A loop aspartate held between two antibody lysines was the most distinctive residue of the site on the target, a BON domain-containing protein from the Terrabacteria group. Nothing was measured: all structures and effects on binding were computed.

Target sequence: MSDQHVLPEEQGQPDLYEIRIKGHLNDRWTPWFEGLTIILEDDGNTLLTGPVVDQAALHGLLKKVRDLGVPLISLIRVTPSTTKETTNHETP

Starting antibody Fv: VH: QVQLVQSGAEVKKPGSSVKVSCKASGGTFRNFAISWVRQAPGQGLEWMGGILIKYGYINYAQKFQGRVTITADESTSTAYMELSSLRSEDTAVYYCARDYQKESNGVIRIEVAFDIWGQGTTVTVSS VL: QSALTQPASVSASPGQSITISCTGTSSDDVGRRPVSWYQQHPGKAPKLLIFDKKPADSGVSHRFSGSKSGNTASLTISGLQAEDEADYYCASLGRGRIYVFGTGTKVTVL

This is the structural model for those sequences.
Amino acid sequence: MSDQHVLPEEQGQPDLYEIRIKGHLNDRWTPWFEGLTIILEDDGNTLLTGPVVDQAALHGLLKKVRDLGVPLISLIRVTPSTTKETTNHETP
Amino acid sequence: QVQLVQSGAEVKKPGSSVKVSCKASGGTFRNFAISWVRQAPGQGLEWMGGILIKYGYINYAQKFQGRVTITADESTSTAYMELSSLRSEDTAVYYCARDYQKESNGVIRIEVAFDIWGQGTTVTVSS
Amino acid sequence: QSALTQPASVSASPGQSITISCTGTSSDDVGRRPVSWYQQHPGKAPKLLIFDKKPADSGVSHRFSGSKSGNTASLTISGLQAEDEADYYCASLGRGRIYVFGTGTKVTVL
Repeated sequence: MSDQHVLPEEQGQPDLYEIRIKGHLNDRWTPWFEGLTIILEDDGNTLLTGPVVDQAALHGLLKKVRDLGVPLISLIRVTPSTTKETTNHETP
Repeated sequence: QVQLVQSGAEVKKPGSSVKVSCKASGGTFRNFAISWVRQAPGQGLEWMGGILIKYGYINYAQKFQGRVTITADESTSTAYMELSSLRSEDTAVYYCARDYQKESNGVIRIEVAFDIWGQGTTVTVSS
Repeated sequence: QSALTQPASVSASPGQSITISCTGTSSDDVGRRPVSWYQQHPGKAPKLLIFDKKPADSGVSHRFSGSKSGNTASLTISGLQAEDEADYYCASLGRGRIYVFGTGTKVTVL
């Protein structure tokens, strides 16, 4: 419930995920994936992409995919393109 | 109807910084995704970075990493782009643009195309 | 970050049709992702024409159409008119929400 173990240097913004599922998502299910960009790919799959605040939220999205009854094709965590928080002990 | 209005033209010296504003009217600003795109004279469009305002998620094109800062202020419905350590090569028109949105079942979705553009802000860097 | 490849220029006479290609590299997902197309007249901001092969809104002429084959998207302008003389750009959303524009194509109406 409460998350007491904190990684201060990594709390600036959530991780970006790409979740690909089989088939084109029907518009009736779009509220299940609020906050994600939905891309209906030409090969007949759906790409759901966007920030996911924590692991509990990610598992919630995966549960929704399971409840839709469609195959999960892939799940990718995208490394943030901007990481400015660390200059280690190497001097300028 | 959504509009994006940008701050006025700027003339800057090399080594300085510029901060361009992009004020939205209409729609619900918190639900916007705003990108910054520049165009040097006679050149093509170049994506610099963007912000998903609701989540505070910001990403930058690698070319501009370390020099660009994108922010948004929900109380004024205004996005900002600040480019530092200016060089003559940074002379360009700077646009803000909103990702295309589609309303479906009462939920606004962020899509993958820029449907609303600001008028552009000319930044000239000269010594 | 590499741009999507477009021809530098295309020209034709009024009434003819032209096609502008937009090709990704082997690392781009143009074939799997929707491609958008923008028209830009001199001194103006770009205007969205095509989103995912379809006109972006009802105000876009049906003379503009999009298509895709493999890792190449195409914009076709049929019934070319003087007002179509402009620069045209494709764009796609890459991994990590990194947008990539094409190199741009100048269309000249002869």

Residues were numbered sequentially along each chain, not by an antibody scheme. The aspartate, target Asp42, formed salt bridges with light-chain Lys53 and Lys68. Heavy-chain CDR-H2 covered target Pro51, while CDR-H3 reached from the helix at target Asp27 to the strand bearing Thr37, Ile38 and Ile39. This design served as the first lead.

The variant with heavy-chain G56F and Y57R was predicted to be detrimental. Tyr57 had packed against target Gln13, Leu16 and Pro51, whereas the arginine found no steady partner in a shifted pose. Heavy-chain Phe56 reached target His5, but light-chain Arg97 lost target Leu16, suggesting a net loss of packing.

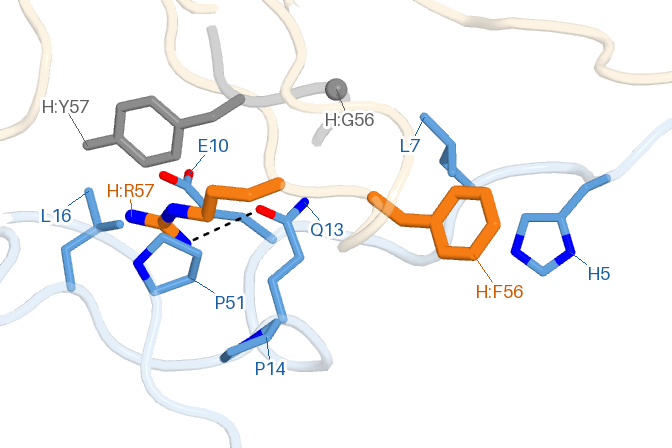
Heavy-chain G56F and Y57R, with old side chains gray, new ones orange, and target residues including His5, Gln13, Leu16 and Pro51 blue. The close-ups each come from a single predicted structure, whose polar contacts are dashed; the text goes by what most predictions agree on, which may be fewer bonds.

The heavy-chain Y55F and R109S variant was expected to bind about as well as the current lead, which was retained. Phe55 still covered target Gly35 and Pro51, so the hydroxyl appeared dispensable. Ser109 gave up the arginine's packing against target Ile38, and the shifted pose gained one hydrogen bond and lost another.

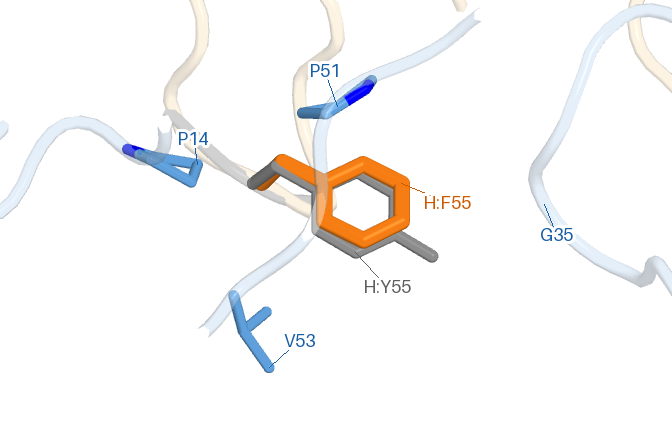
Heavy-chain Y55F near target Gly35 and Pro51, with the old binder laid onto the new pose.

After light-chain R32H and R95L, predicted binding deteriorated. The arginines had formed salt bridges with target Asp43 and Glu18, respectively. Lost charge pairing was a possible cause, but the variant could not be placed reliably on the target.

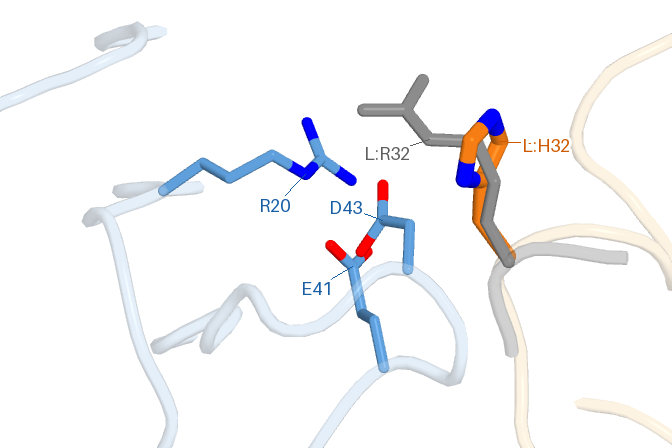
Light-chain R32H, laid onto the earlier pose, near target Arg20, Glu41 and Asp43.

Heavy-chain Y55F and V107Y left the modelled stability of the complex about unchanged and were not kept. Although the pose shifted, Phe55 stayed on target Gly35 and Pro51. Tyr107 met target Pro31 and Glu34 as valine had, so the larger ring found no new partner.

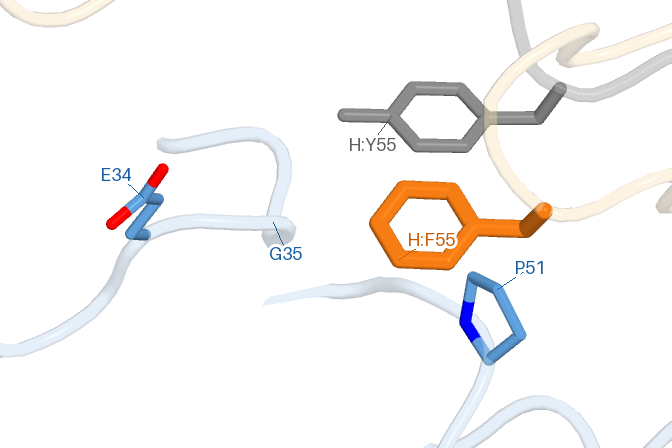
Heavy-chain Y55F beside target Glu34, Gly35 and Pro51.

For light-chain D52P and L93I, the computed effect was inconsequential, and the lead stood. Proline removed a negative charge near target Asp42, and Ile93 packed against target Ile39, which leucine had only grazed. In the altered pose, heavy-chain CDR-H3 gained contacts while CDR-H2 lost some with target Pro51 and Gln13, perhaps cancelling the benefit.

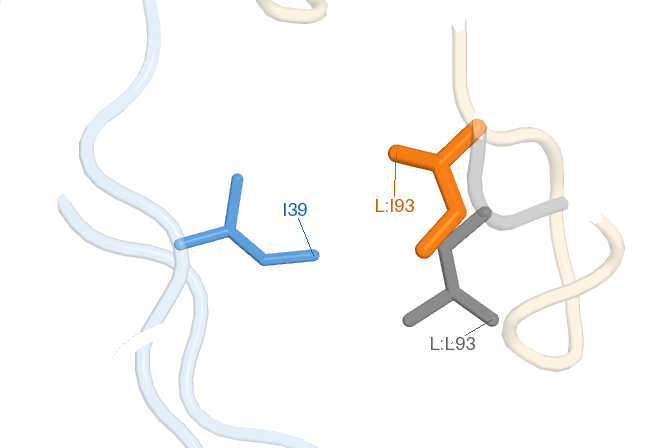
Light-chain L93I beside target Ile39.

The light-chain R32Y and R97W variant was expected to bind far less tightly than the current lead. Arg32 had paired with target Asp43, while Arg97 had lain against target Leu16 and hydrogen-bonded to Thr37. Neutral rings may have substituted poorly for these polar contacts, although no dependable pose emerged.

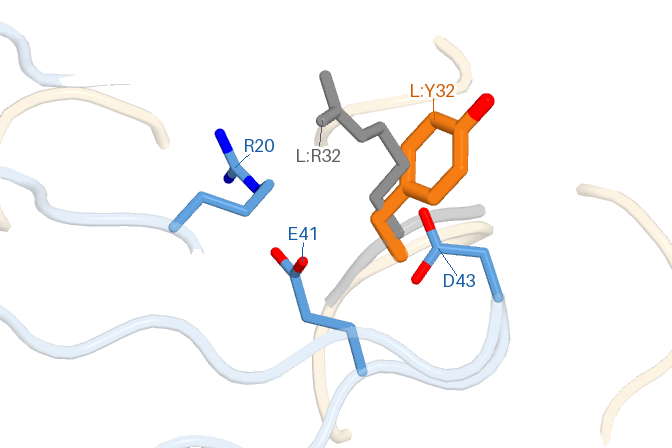
Light-chain R32Y with target Arg20, Glu41 and Asp43.

With heavy-chain Y57L and light-chain G96F, modelled binding weakened. The first removed the ring lying against target Gln13, Leu16 and Pro51; the second added bulk where glycine had skimmed target Leu16, Glu18 and Val78. The uncertain structure left both lost packing and crowding as possibilities.

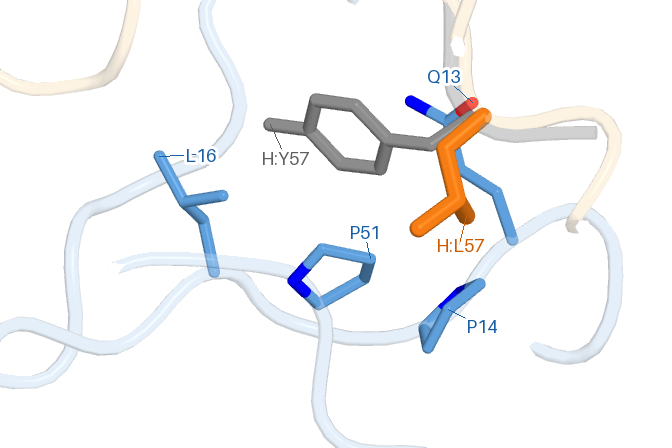
Heavy-chain Y57L, laid onto the earlier pose, near target Gln13, Leu16 and Pro51.

Light-chain K53W and G96N were predicted to destabilize the complex greatly. Tryptophan could not reproduce the salt bridge from Lys53 to target Asp42, and asparagine added a side chain where glycine had sat close to the target. Either could have contributed, but the new contacts were unresolved.

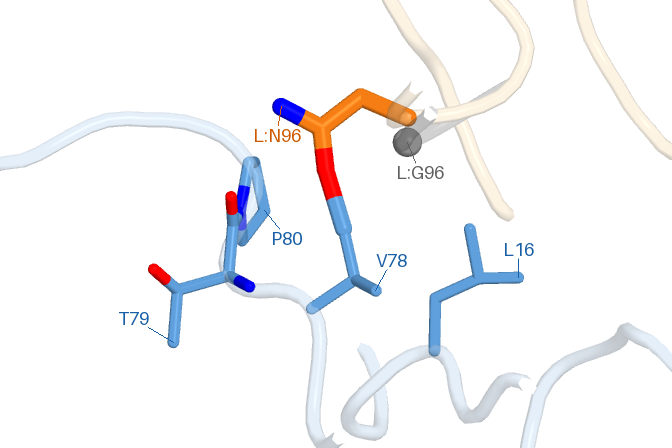
Light-chain G96N with target Leu16, Val78, Thr79 and Pro80.

The variant carrying light-chain K53I and R95K was computed to be strongly detrimental and had no trustworthy pose. Lys95 preserved the charge that had paired with target Glu18, whereas Ile53 removed a partner of target Asp42. Suspicion again fell on losing Lys53, though that change was not isolated.

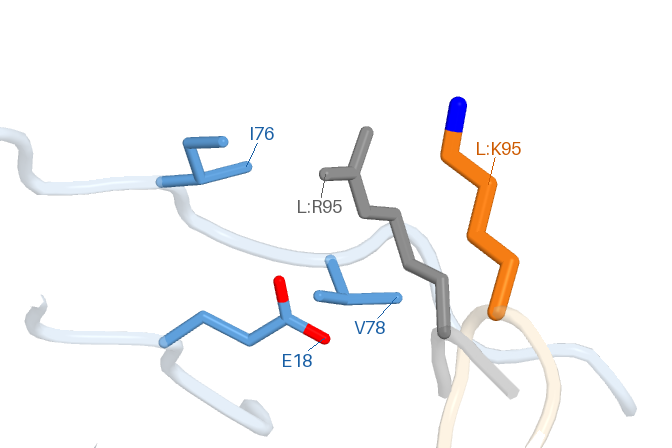
Light-chain R95K, overlaid on the earlier pose, near target Glu18, Ile76 and Val78.

The heavy-chain Y57K and E111D variant was expected to bind less tightly than the current lead. Glu111 had only brushed target Ile38, making the loss of Tyr57 packing the more obvious candidate. Without a reliable structure, the cause remained open.

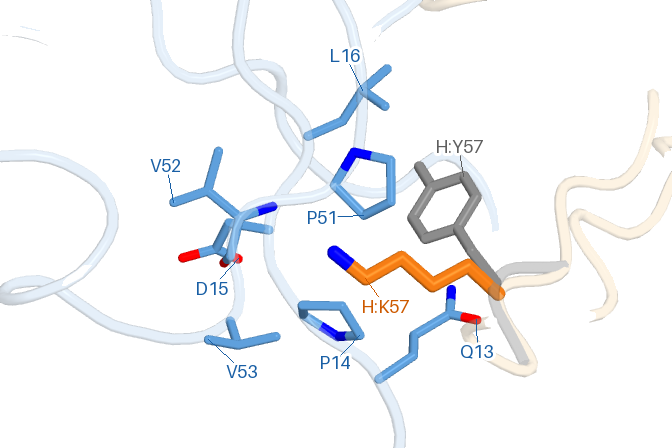
Heavy-chain Y57K, overlaid on the earlier pose, near target Gln13, Leu16 and Pro51.

After heavy-chain S104I and V112P, predicted binding improved, and this variant became the current lead. Ser104 had scarcely reached target Asp27 and Thr30, whereas the larger isoleucine packed against Asp27. Pro112 kept valine's contact with target Ile39 and may have stiffened CDR-H3. The gain came even though light-chain Arg95 stopped packing against target Glu18.

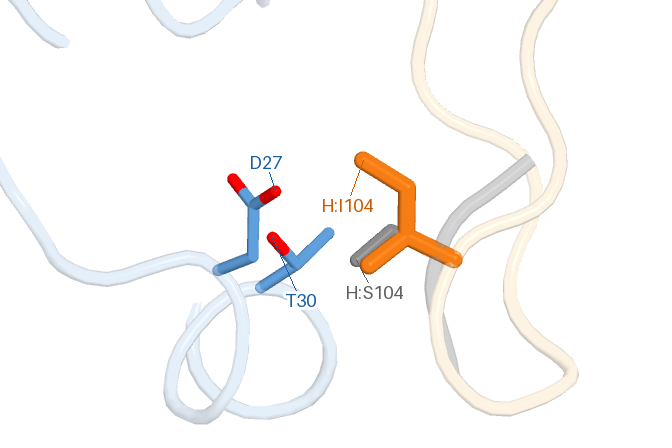
Heavy-chain S104I beside target Asp27 and Thr30.

Heavy-chain Y57M and I110L severely destabilized the modelled complex, leaving its arrangement uncertain. Flexible methionine may have replaced the tyrosine poorly against target Gln13, Leu16 and Pro51. The Ile110 side chain had only grazed target Thr37 and Ile38, but leucine could have altered the loop's shape.

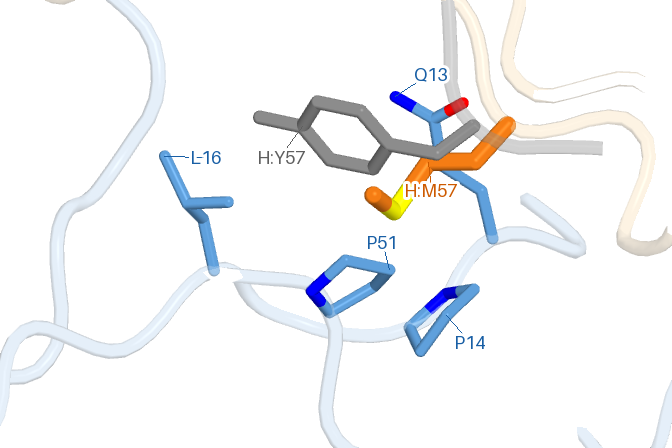
Heavy-chain Y57M, laid onto the earlier pose, near target Gln13, Leu16 and Pro51.

For heavy-chain L52M with light-chain K53V, the predicted verdict was strongly detrimental. Leu52 had rested on target Pro51, and Lys53 had paired with target Asp42. No credible pose was obtained, but another large setback on removing this lysine suggested that its salt bridge mattered.

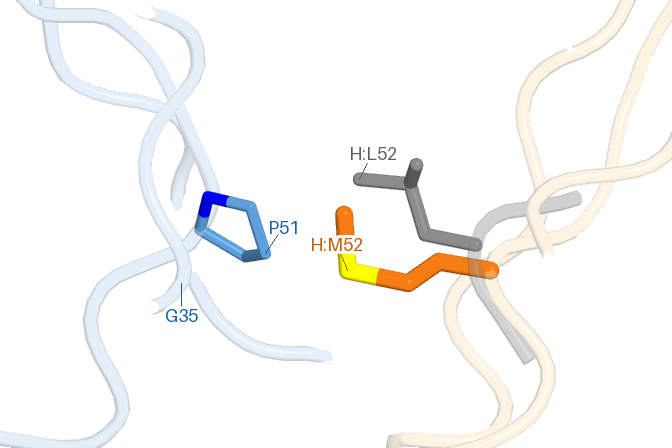
Heavy-chain L52M, overlaid on the earlier pose, near target Gly35 and Pro51.

The variant with heavy-chain Y55W and light-chain R95S was expected to bind more tightly than the current lead, and replaced it. Tyr55 had covered target Gly35 and Pro51; the broader tryptophan spanned Pro51 and the hydrophobic Val53. Arg95 had by then made only marginal contacts, whereas serine hydrogen-bonded to target Glu18. Heavy-chain Val107 also gained packing against target Thr30. Either change could have supplied the benefit.

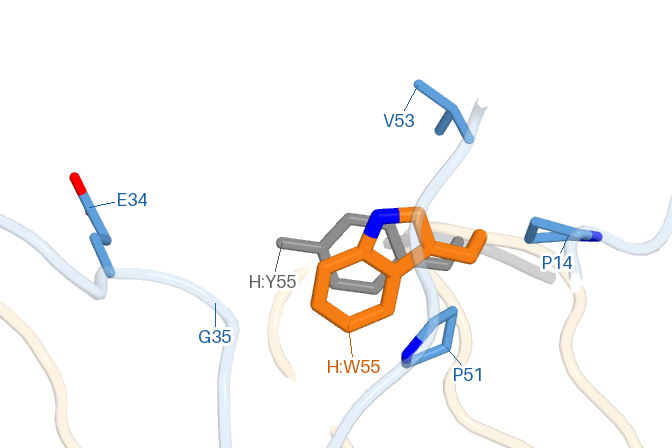
Heavy-chain Y55W with target Gly35, Pro51 and Val53.

Following heavy-chain Y57R and I110T, computed binding remained comparable, and neither change was kept. This time Arg57 retained packing against target Leu16 and Pro51 and hydrogen-bonded to the Pro14 backbone, suggesting that a ring was not essential if that patch stayed covered. Thr110 made only slight contact with target Thr37.

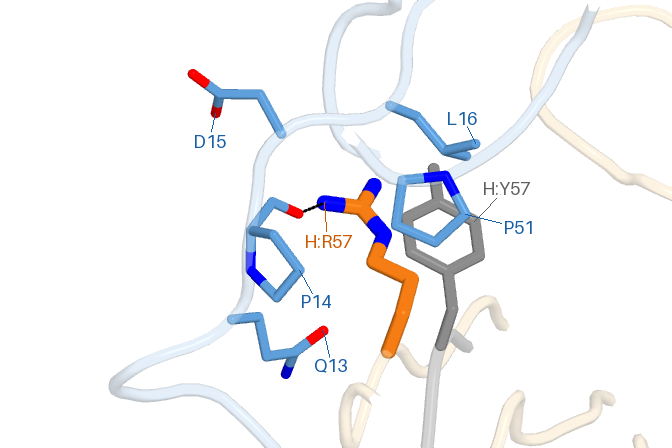
Heavy-chain Y57R with target Pro14, Leu16 and Pro51.

Heavy-chain E111L and light-chain R33H were predicted to destabilize the complex. Arg33 had formed a salt bridge with target Glu41 and packed against Leu47; histidine instead hydrogen-bonded to Glu41 and packed against it and Ile39. Heavy-chain position 111 stayed peripheral, but Ile104 and Asn105 in the same loop lost contacts with the target helix. These losses apparently outweighed a new salt bridge from light-chain Arg32 to target Glu41.

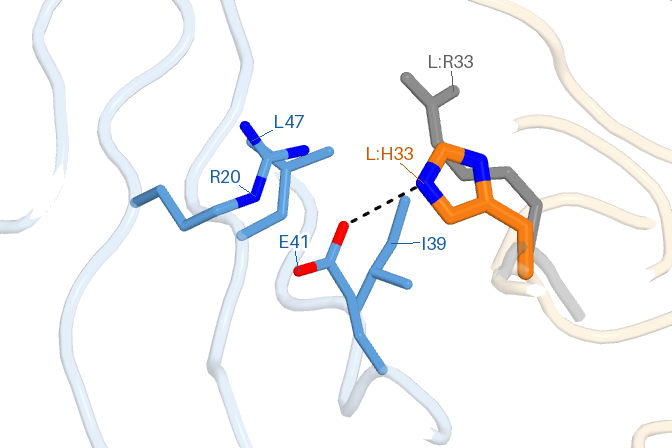
Light-chain R33H with target Arg20, Ile39, Glu41 and Leu47.

The heavy-chain F32L and I110N variant was computed to be beneficial and became the current lead. Position 32 had no steady target contact before or after, and Asn110 merely brushed target Thr37. Heavy-chain Arg109 even lost a salt bridge to target Asp27 and a hydrogen bond to the Ile38 backbone, so the contacts did not explain the gain.

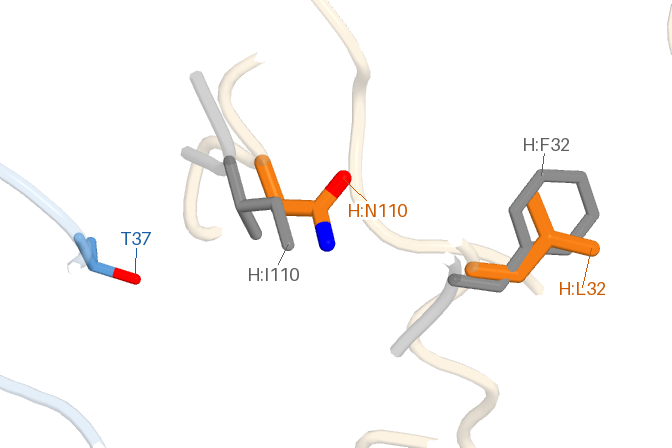
Heavy-chain F32L and I110N, shown with target Thr37.

This design was the best overall and was predicted to bind far better than the start, with a confidently modelled interface. It carried heavy-chain F32L, Y55W, S104I, I110N and V112P, together with light-chain R95S.

Final sequence: VH: QVQLVQSGAEVKKPGSSVKVSCKASGGTFRNLAISWVRQAPGQGLEWMGGILIKWGYINYAQKFQGRVTITADESTSTAYMELSSLRSEDTAVYYCARDYQKEINGVIRNEPAFDIWGQGTTVTVSS VL: QSALTQPASVSASPGQSITISCTGTSSDDVGRRPVSWYQQHPGKAPKLLIFDKKPADSGVSHRFSGSKSGNTASLTISGLQAEDEADYYCASLGSGRIYVFGTGTKVTVL

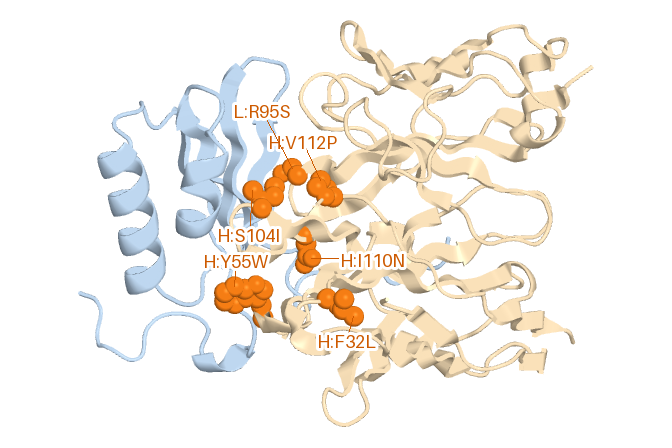
The whole final complex, with the target pale blue, the binder pale orange and side chains differing from the start as orange spheres.

Because the changes came in pairs, preferences at single positions remained inferences. The predictions favored positive side chains facing target Glu41, Asp42 and Asp43, supplied by light-chain Arg33, Lys53, Lys68 and Arg32. Target Glu18 did not appear to need a charged partner, being served by hydrogen bonds from light-chain Ser95 and the Gly96 backbone. Around target Pro51, they favored broad hydrophobic cover from heavy-chain Leu52, Trp55 and Tyr57, with arginine tolerated at 57 in the variant where it kept contact. Along the target helix and strand, they favored nonpolar heavy-chain Ile104 and Pro112, while position 110 accepted a polar residue and extra bulk at 107 brought no evident gain.

The predictions argued most consistently against hydrophobic replacements for light-chain Lys53. They also disfavored variants that removed light-chain Arg32, Arg33 or Arg97, added a side chain at light-chain Gly96, or put leucine, lysine or methionine at heavy-chain position 57.